# Side-chain chemistry at a nanobody interface with an acyl carrier protein

## The covered surface

The surface covered by the binder was a patch of two helical segments and the loops beside them, with a greasy centre and a polar, partly acidic rim. It belonged to the target, an acyl carrier protein from a Gemmatimonadota bacterium. Proteins of this family carry growing acyl chains during fatty acid synthesis. The binder was a nanobody, a single antibody domain that reads its target mainly through three loops, CDR1 to CDR3. All structures and all changes in binding described here were computed, not measured.

Target sequence: MHTSRSEIIARVRDFLQENFLYMHTNFQLGDDDGLLDKGVIDSMGIVEVISFIEAEFGVQALEEEVSQQNFGSLSAIARFVAEKQSLVTA

Starting nanobody sequence: EVQLLESGGGLVQPGGSLRLSCAASGRISSDSIMAWFRQAPGKERELVSEIKGDGSTNYADSVKGRFTISRDNSKNTLYLQMNSLKPEDTAVYYCNALAIYRGDFNLYWGQGTLVTVSS

The predicted pose of the binder on its target:
């Protein structure tokens, strides 16, 4: 599976909007906005995002990979997913 | 590195009480979010309760009024007091920490402790 980073971002943004931002209809989540800092996610939100990306993109997030670096923003998540899907790297 | 270890699970009759504990080893700041999740056989893991760094709490509707989450930052320990237990509360209960440090976070899970509510 080789999903572009912008498509990954769009799908994750849609998921967050439907599941966590439905009460904030005027809130616009930028690609690099901190998900924790903006109050978009908490412990439950992180768990739900992991389940979503594993099912949606066919990847597996190891416990040690769940961190700010990999899950702190839409851009971080997209990079993480793209690297897991890897087109040309081992 | 943080390790979470749950204890206090067991077999209890309906209407009974249990108190779960989760001891954390390693750094967990007062800003961190700690939570209890549970997973019943054949079901998805669900949030039971969480407690945030500012002391605010959230509870699943199914446990409100029966369960109380608390934490003792001096002992690095999270608690869940479970009263008026019902058979549908039967699950493996997992301690969870979203450990926050200077804008970074890591997510940690315990191994789980089984709670069985049965006559």
């Amino acid at each position: 599976m080789h999903t572009s980073r912008s498509e990954i971002i769009a799908r994750v943004r849609d998921f967050l909007q439907e599941n966590f931002l439905y009460m904030h209809t005027n809130f616009q989540l930028g690609d690099d906005d901190g998900l924790l800092d903006k109050g978009v996610i908490d412990s439950m939100g992180i768990v739900e995002v992991i389940s979503f990306i594993e099912a949606e993109f066919g990847v597996q997030a190891l416990e040690e990979e769940v961190s700010q670096q990999n899950f702190g923003s839409l851009s971080a998540i997209a990079r993480f997913v793209a690297e897991k899907q890897s087109l040309v790297t081992a | 590195e943080v390790q979470l270890l749950e204890s206090g699970g067991g077999l209890v009759q309906p209407g009974g009480s249990l108190r779960l504990s989760c001891a954390a080893s390693g750094r967990i700041s007062s800003d961190s979010i700690m939570a209890w999740f549970r997973q019943a056989p054949g079901k998805e893991r669900e949030l039971v309760s969480e407690i945030k760094g500012d002391g605010s709490t959230n509870y699943a509707d199914s446990v409100k009024g029966r369960f109380t989450i608390s934490r003792d930052n001096s002992k690095n320990t999270l608690y869940l007091q479970m009263n008026s237990l019902k058979p549908e509360d039967t699950a493996v209960y997992y301690c969870n920490a979203l450990a926050i440090y200077r804008g970074d976070f890591n997510l940690y899970w315990g191994q789980g402790t089984l709670v069985t509510v049965s006559s």

Residues are numbered sequentially along each chain, so nanobody positions do not follow a standard antibody scheme.

On the target, helical residues L36, M44, I46, V47 and F71 supplied most of the hydrophobic surface, joined by V66 from a loop. D42, S43, E63, S67 and Q68 supplied polar or charged groups around it.

In the starting design, CDR3 did most of the work. Binder F105 lay against target L36, S67, Q68, F71 and G72, and its backbone paired with that of Q68. Binder L107 covered target I46 and V66, with a second backbone pairing to V66. L98 touched D42, I100 touched L36, and N96 hydrogen-bonded to S43. From CDR1, I33 rested on D42. From CDR2, E50 sat close to D42, although both are negatively charged. Framework residues F37, L47 and W109 completed the contact over target S43, M44, V47 and E63.

## Trial 1: E50->Y/F105->Y

With E50->Y in CDR2 and F105->Y in CDR3, predicted binding was much weaker than that of the starting design, which remained the running best. E50 had been beside target D42, and F105 had been against L36, S67, Q68, F71 and G72. The model gave no reliable placement for the double variant, so its new contacts cannot be described. Tyrosine adds a polar hydroxyl to the ring at 105, which may have suited the hydrophobic part of this site poorly, but the two mutations were not separated.

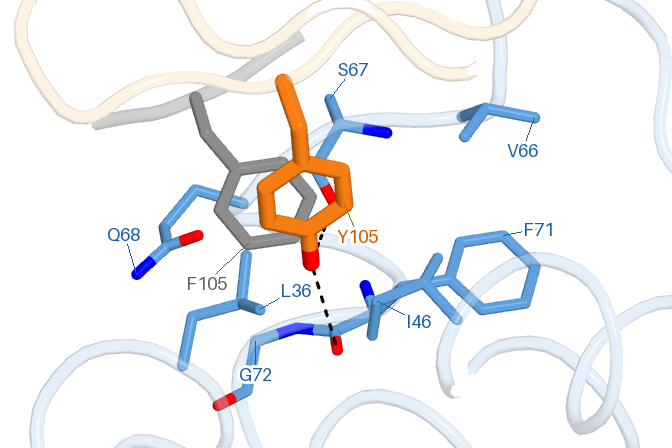
Close-up of F105->Y, with the old side chain in gray, the new one in orange and target residues L36, I46, V66, S67, Q68, F71 and G72 in blue. Each close-up shows one of several predicted models, with close polar atoms joined by dashes; the text goes by what most predictions agree on, which may be fewer bonds.

## Trial 2: G103->L/D104->S

The neighbouring CDR3 mutations G103->L and D104->S lowered predicted affinity, and the starting design was kept. Both original residues only grazed target Q68, so little direct contact was at stake. No dependable new position was obtained for either side chain. One possible reason is that leucine brought bulk to a position where glycine had none, but the pair leaves the responsible mutation unknown.

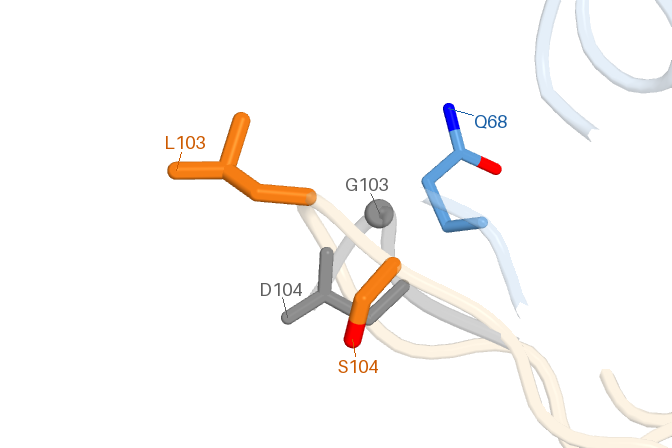
Close-up of G103->L and D104->S beside target residue Q68.

## Trial 3: N96->K/Y108->F

Predicted affinity fell sharply with N96->K and Y108->F, both in CDR3, and the running best did not change. N96 had hydrogen-bonded to target S43, while Y108 had only a light contact with target E63. The variant could not be placed with confidence. Lysine is longer than asparagine and positively charged, so it may have fitted poorly beside S43, even with acidic D42 nearby. The loss of the tyrosine hydroxyl at 108 could also have contributed.

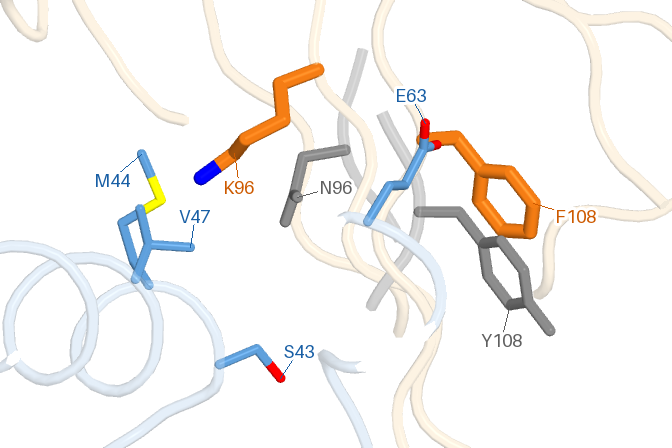
Close-up of N96->K and Y108->F, with target residues S43, M44, V47 and E63.

## Trial 4: F105->D/Y108->N

The CDR3 pair F105->D and Y108->N made predicted binding far weaker, so the starting design again went forward. F105 had covered target L36 and F71 as well as the more polar S67 and Q68; Y108 had lightly touched E63. The modelled complex was too uncertain to give new contacts. The likeliest reason is that aspartate replaced a hydrophobic ring with a small, negatively charged group, though the second mutation prevents a firm assignment.

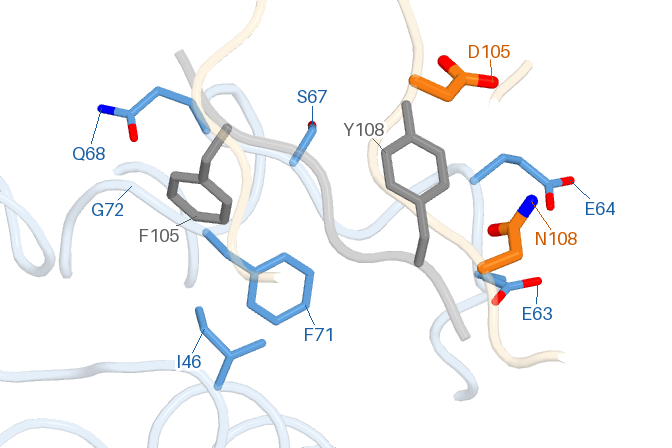
Close-up of F105->D and Y108->N, the variant laid onto the earlier design's pose, with target residues I46, E63, E64, S67, Q68, F71 and G72.

## Trial 5: A35->G/K52->E

Changing A35->G in CDR1 and K52->E in CDR2 gave much lower predicted affinity, and neither mutation was retained. A35 had made slight contact with target S43, and K52 slight contact with target D42. No trustworthy pose emerged for the variant. Exchanging a positive for a negative charge near acidic D42 probably added repulsion. The glycine removed only a methyl group, but its share of the loss is unknown.

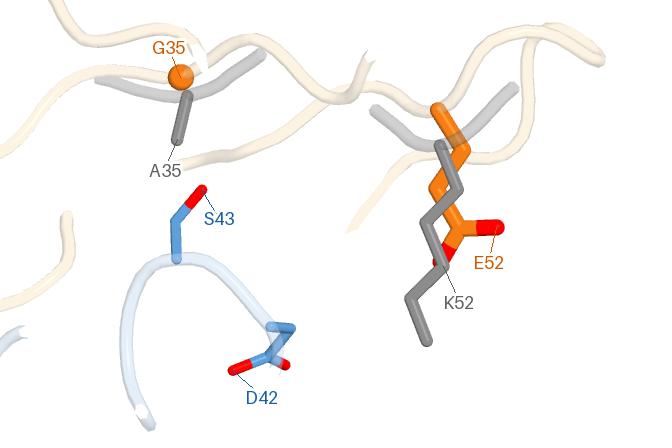
Close-up of A35->G and K52->E, with target residues D42 and S43.

## Trial 6: Y108->T

The single CDR3 mutation Y108->T weakened predicted binding, and the starting design stayed in place. Tyrosine had reached target E63 only lightly, and the threonine variant had no confidently modelled position. Because nothing else changed, the loss belongs to this position. Threonine keeps a hydroxyl but is much smaller and has no ring, so the lost bulk may have mattered more than the small contact with E63 suggests.

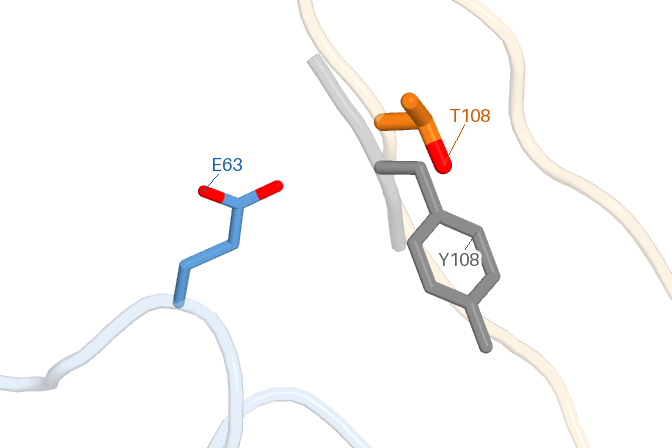
Close-up of Y108->T beside target residue E63.

## Trial 7: L98->I

L98->I, a single mutation in CDR3, raised predicted affinity and became the new running best. Leucine had touched target D42; isoleucine instead met target L36. Elsewhere, the side chain of binder E50 gained hydrogen bonds to both the backbone and the side chain of S43. N96 lost its bond to S43, and L107 lost contact with I46.

The two side chains are equally large and equally greasy, so shape is the plausible difference: isoleucine placed its bulk against hydrophobic L36 rather than charged D42. The result also suggests that the N96 hydrogen bond was not indispensable.

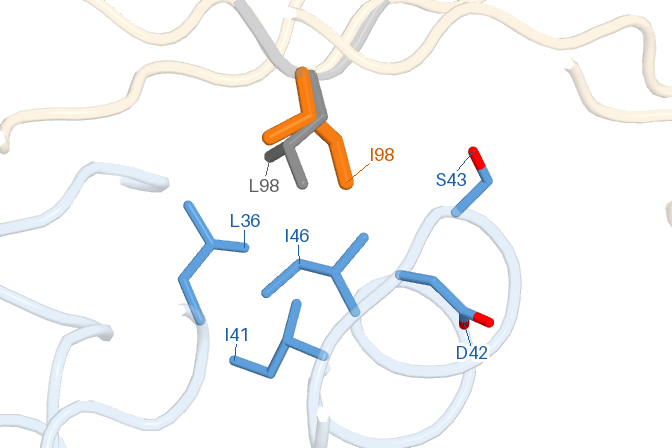
Close-up of L98->I, with target residues L36, I41, D42, S43 and I46.

## Trial 8: N106->F/L107->F

Two adjacent CDR3 mutations, N106->F and L107->F, made predicted binding weaker than that of the I98 design, which was retained. Here the contacts could be read, and they increased. F106 met target S67, and F107 reached I46 and V47 as well as V66, keeping the backbone pairing to V66. I98 also touched S43 and I46, and F105 touched I46.

The contact list therefore does not explain the loss. Two large rings side by side may have imposed strain that contacts alone do not reveal, but this is only an inference.

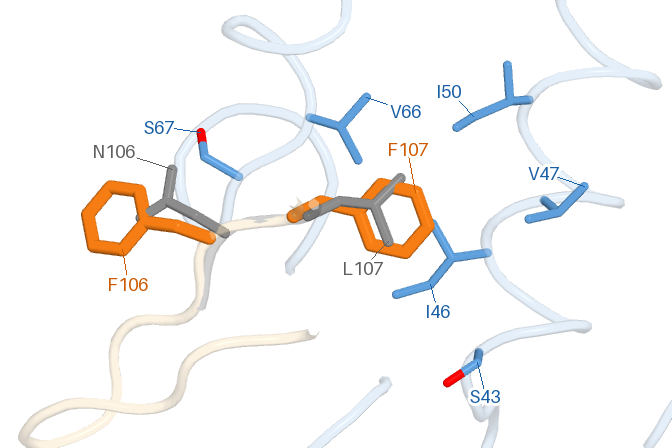
Close-up of N106->F and L107->F, with target residues S43, I46, V47, I50, V66 and S67.

## Trial 9: I98->A

I98->A sent predicted affinity far down, and isoleucine was kept. In the running best, I98 lay against target L36. Alanine is also hydrophobic, but much smaller, and the variant gave no settled pose from which to read contacts. The single mutation isolates the effect: this site apparently needed the volume of the side chain, not merely its nonpolar character.

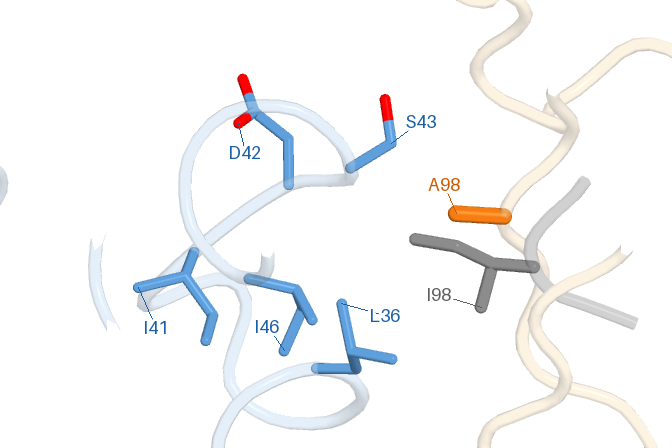
Close-up of I98->A, with target residues L36, I41, D42, S43 and I46.

## Trial 10: F105->N

When F105->N was tried alone in CDR3, computed binding went down by a large margin, leaving the I98 design as the running best. F105 was in contact with target L36, S67, Q68 and F71, with its backbone paired to Q68. The asparagine variant could not be positioned reliably. Asparagine is polar and has no ring, so the loss of hydrophobic surface against L36 and F71 is the most likely cause. Unlike the earlier paired mutations, this one placed the cost at 105 itself.

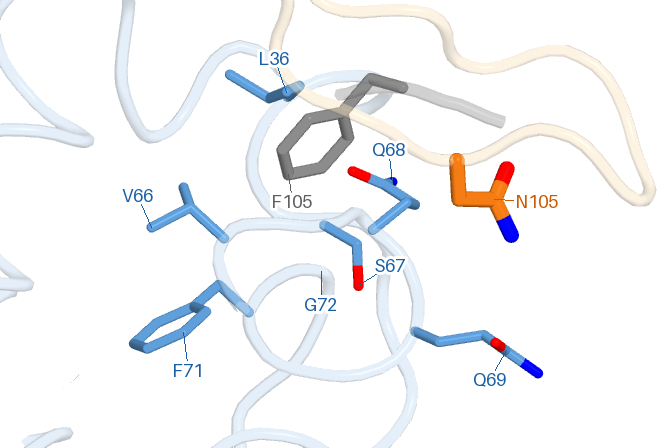
Close-up of F105->N, with target residues L36, V66, S67, Q68, Q69, F71 and G72.

## Trial 11: I98->Y/D104->E

The CDR3 combination I98->Y and D104->E produced far weaker predicted binding and was not carried forward. I98 had covered target L36, while D104 had barely met Q68. Again, no confident contacts were available for the new side chains. Glutamate preserved the charge at 104, whereas tyrosine at 98 was larger and more polar than isoleucine. Poor fit at 98 is the more natural suspicion, but it was not tested separately.

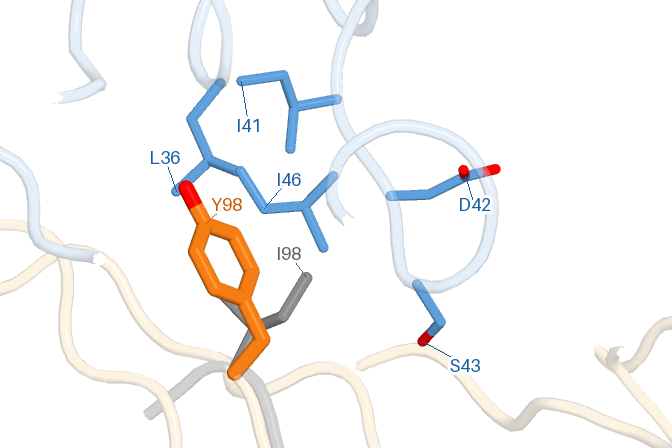
Close-up of I98->Y, the variant laid onto the earlier design's pose, with target residues L36, I41, D42, S43 and I46.

## Trial 12: D104->S/F105->W

D104->S and F105->W, neighbours in CDR3, gave stronger predicted binding, and both entered the running best. S104 still only brushed target Q68. W105 kept the contacts of phenylalanine with L36, S67, Q68 and F71, and added I46 and V66. The backbones of G103 and W105 each gained a hydrogen bond to Q68, and I98 now also touched S43 and I46.

Tryptophan's larger aromatic surface offers a reasonable explanation, since it spanned more of the hydrophobic patch. The contribution of S104 remains unresolved.

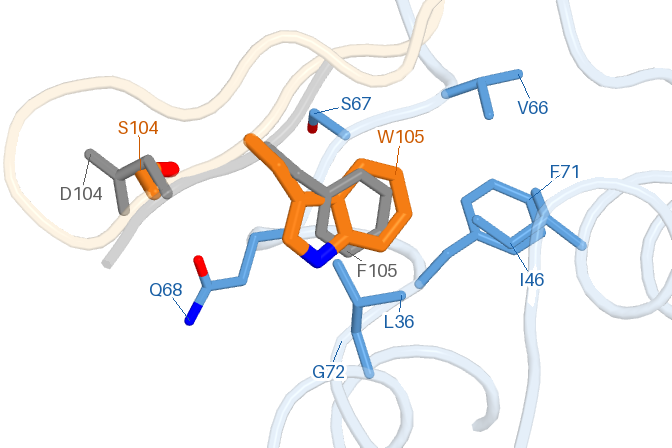
Close-up of D104->S and F105->W, with target residues L36, I46, V66, S67, Q68, F71 and G72.

## Trial 13: E50->V/S104->F

With E50->V in CDR2 and S104->F in CDR3, predicted affinity was far lower, and the W105 design was retained. E50 had hydrogen-bonded to the side chain and backbone of target S43 while lying near D42. V50 had no lasting contact with the target. F104 did settle against Q68, but the backbone hydrogen bonds from G103 and W105 to Q68 disappeared.

Valine cannot form side-chain hydrogen bonds, so losing those to S43 may have outweighed any relief from the like charges of E50 and D42. The change at 104 may also have contributed.

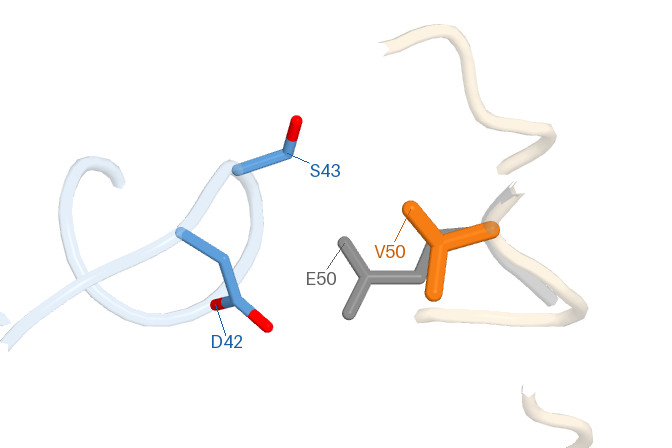
Close-up of E50->V, with target residues D42 and S43.

## Trial 14: E50->Y/N106->T

E50->Y, paired with N106->T in CDR3, also left predicted binding much weaker, and the running best stood. E50 had held target S43 through hydrogen bonds; N106 had only skimmed V66 and S67. The variant's pose was too uncertain to show what replaced them. Tyrosine can form hydrogen bonds, but it is bulkier than glutamate and uncharged, so it may not have reproduced the grip on S43. The mutation at 106 leaves that reading unproven.

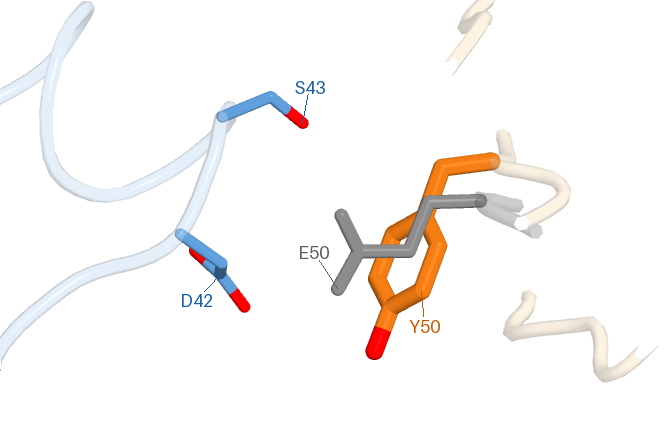
Close-up of E50->Y, with target residues D42 and S43.

## Trial 15: A35->V

The lone CDR1 mutation A35->V caused a large fall in predicted affinity, and alanine remained. A35 made only slight contact with target S43, and no reliable contacts could be assigned to valine. Valine is still hydrophobic but bulkier, which suggests a position with little spare room. Whether the crowding would fall on the target or within the nanobody cannot be told from the contacts.

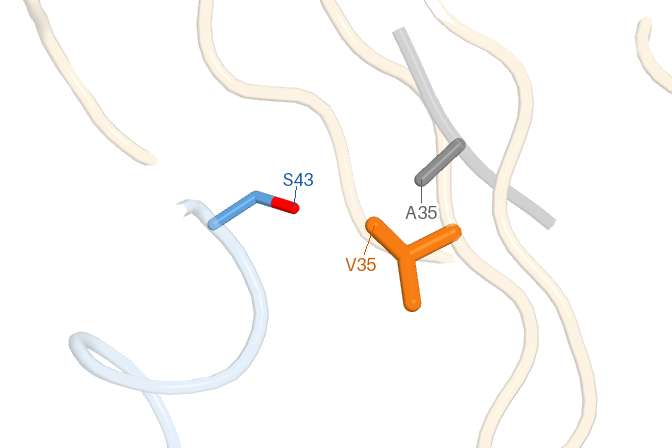
Close-up of A35->V beside target residue S43.

## Trial 16: N96->Y/L107->I

Predicted binding was weaker with N96->Y and L107->I in CDR3, so neither was adopted. Y96 gained contact with target S43 and a side-chain hydrogen bond to its backbone. I107 kept everything L107 had: contact with I46 and V66, and the backbone pairing to V66. However, E50 lost its contact with D42 and its hydrogen bond to the backbone of S43, and I98 no longer touched S43.

The larger tyrosine may have gained its place at S43 at the expense of these neighbours. The added contacts did not bring a net gain.

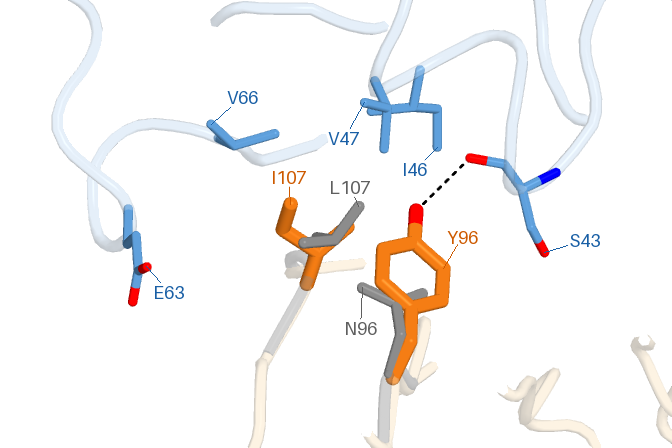
Close-up of N96->Y and L107->I, with target residues S43, I46, V47, E63 and V66.

## Trial 17: N58->I/L107->M

N58->I in CDR2 and L107->M in CDR3 together raised predicted affinity, and the pair joined the running best. N58 had no steady contact with the target, and I58 only just reached D42. M107 retained the contacts of leucine with I46 and V66, including the backbone pairing. Binder I33 gained contact with L36, while E50 lost its packing against D42 but kept its hydrogen bonds to S43.

These small shifts scarcely account for the gain. Methionine's flexible, hydrophobic chain may have suited the I46 and V66 surface, but the benefit cannot be divided between the two mutations.

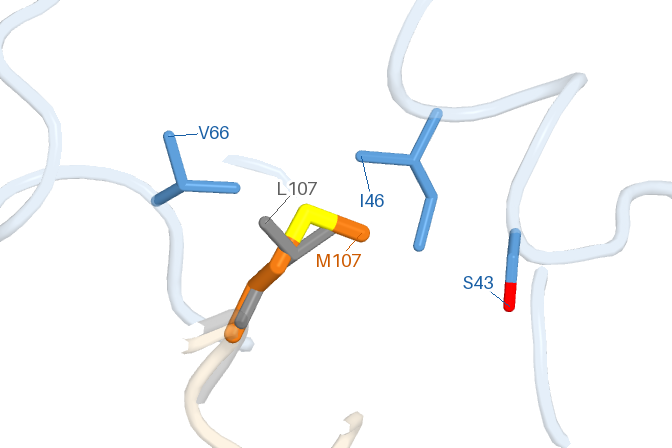
Close-up of L107->M, with target residues S43, I46 and V66.

## Trial 18: A35->S/S104->G

A35->S in CDR1 and S104->G in CDR3 left predicted affinity about level, and the running best was not replaced. S35 still made slight contact with target S43, and G104 still brushed Q68. M107 gained contact with S43, while E50 lost its hydrogen bond to that residue's backbone. Both replacements were small, which may be why the interface tolerated them; opposing effects could also have cancelled out.

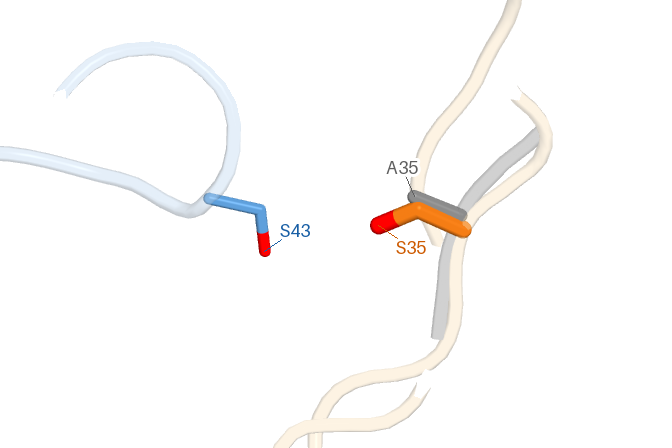
Close-up of A35->S beside target residue S43.

## Trial 19: K52->F

The single CDR2 mutation K52->F made predicted binding far weaker, and lysine was kept. K52 had no steady contact with the target in the running best. F52 lay against target L36 and S67, but the whole nanobody had moved to a different pose. The hydrophobic ring may have favoured this alternative placement by competing for surface that CDR3 had occupied. New contact at L36 was therefore no sign of a better interface.

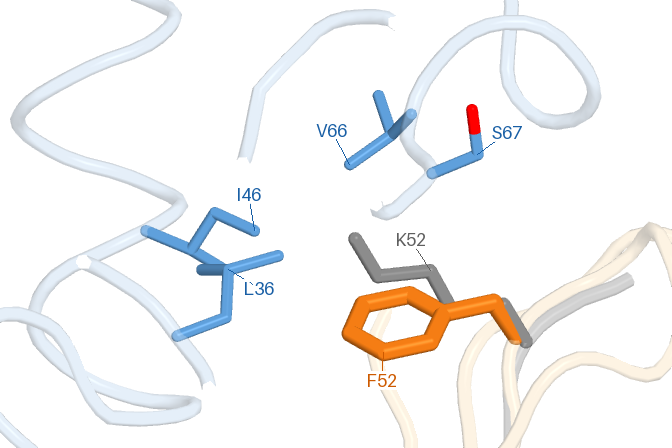
Close-up of K52->F, the old binder laid onto the new pose, with target residues L36, I46, V66 and S67.

## The final design

The overall best was the design reached with N58->I/L107->M. It combined I98, S104, W105, I58 and M107, and its predicted binding was far stronger than that of the starting nanobody. Confidence in its modelled interface was moderate.

Final nanobody sequence: EVQLLESGGGLVQPGGSLRLSCAASGRISSDSIMAWFRQAPGKERELVSEIKGDGSTIYADSVKGRFTISRDNSKNTLYLQMNSLKPEDTAVYYCNAIAIYRGSWNMYWGQGTLVTVSS

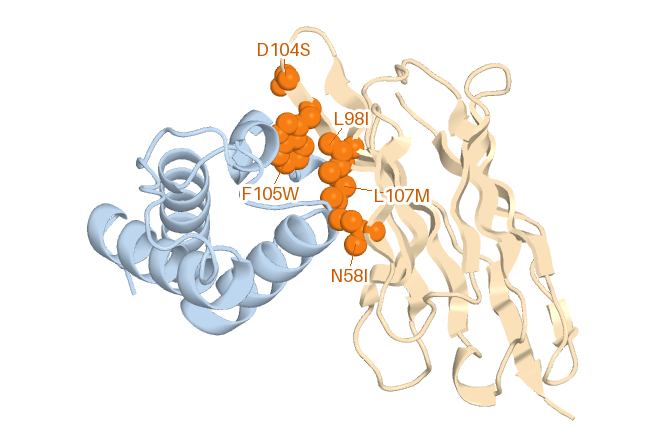
The whole final complex, with the target in pale blue, the binder in pale orange and the side chains that differ from the start as orange spheres.

## What this target wants from a binder

The predictions favor a broad hydrophobic CDR3 centred on binder position 105. A large aromatic side chain suits the surface formed by target L36, I46, V66 and F71, and tryptophan was the best residue tried, although it arrived together with S104. Asparagine failed there alone; tyrosine and aspartate failed in pairs. Polar replacements are therefore best avoided, with less certainty for the last two.

Position 98 favors isoleucine, whose branched, medium-sized side chain meets target L36. Leucine was weaker and alanine far weaker in single mutations; tyrosine also failed, but in company. At 107, a hydrophobic residue over target I46 and V66 is favored. Methionine was in the best design, but its advantage over leucine was never isolated.

At 50, the evidence leans toward keeping glutamate, which can hydrogen-bond to target S43 despite the nearby charge of D42. Every replacement there came with another mutation, so this remains provisional. Position 35 favors a small residue: valine was costly alone, while serine was tolerated alongside G104. Lysine is the safer choice at 52, where phenylalanine shifted the pose and glutamate, tested in a pair, risked repulsion from D42. Tyrosine is preferred to threonine at 108.

Finally, more contacts did not guarantee stronger predicted binding. Added bulk at 106 and 107, at 96, or at 52 brought new contacts without improvement. The predictions favor filling the hydrophobic centre while leaving the surrounding loops and the hydrogen bonds to S43 undisturbed.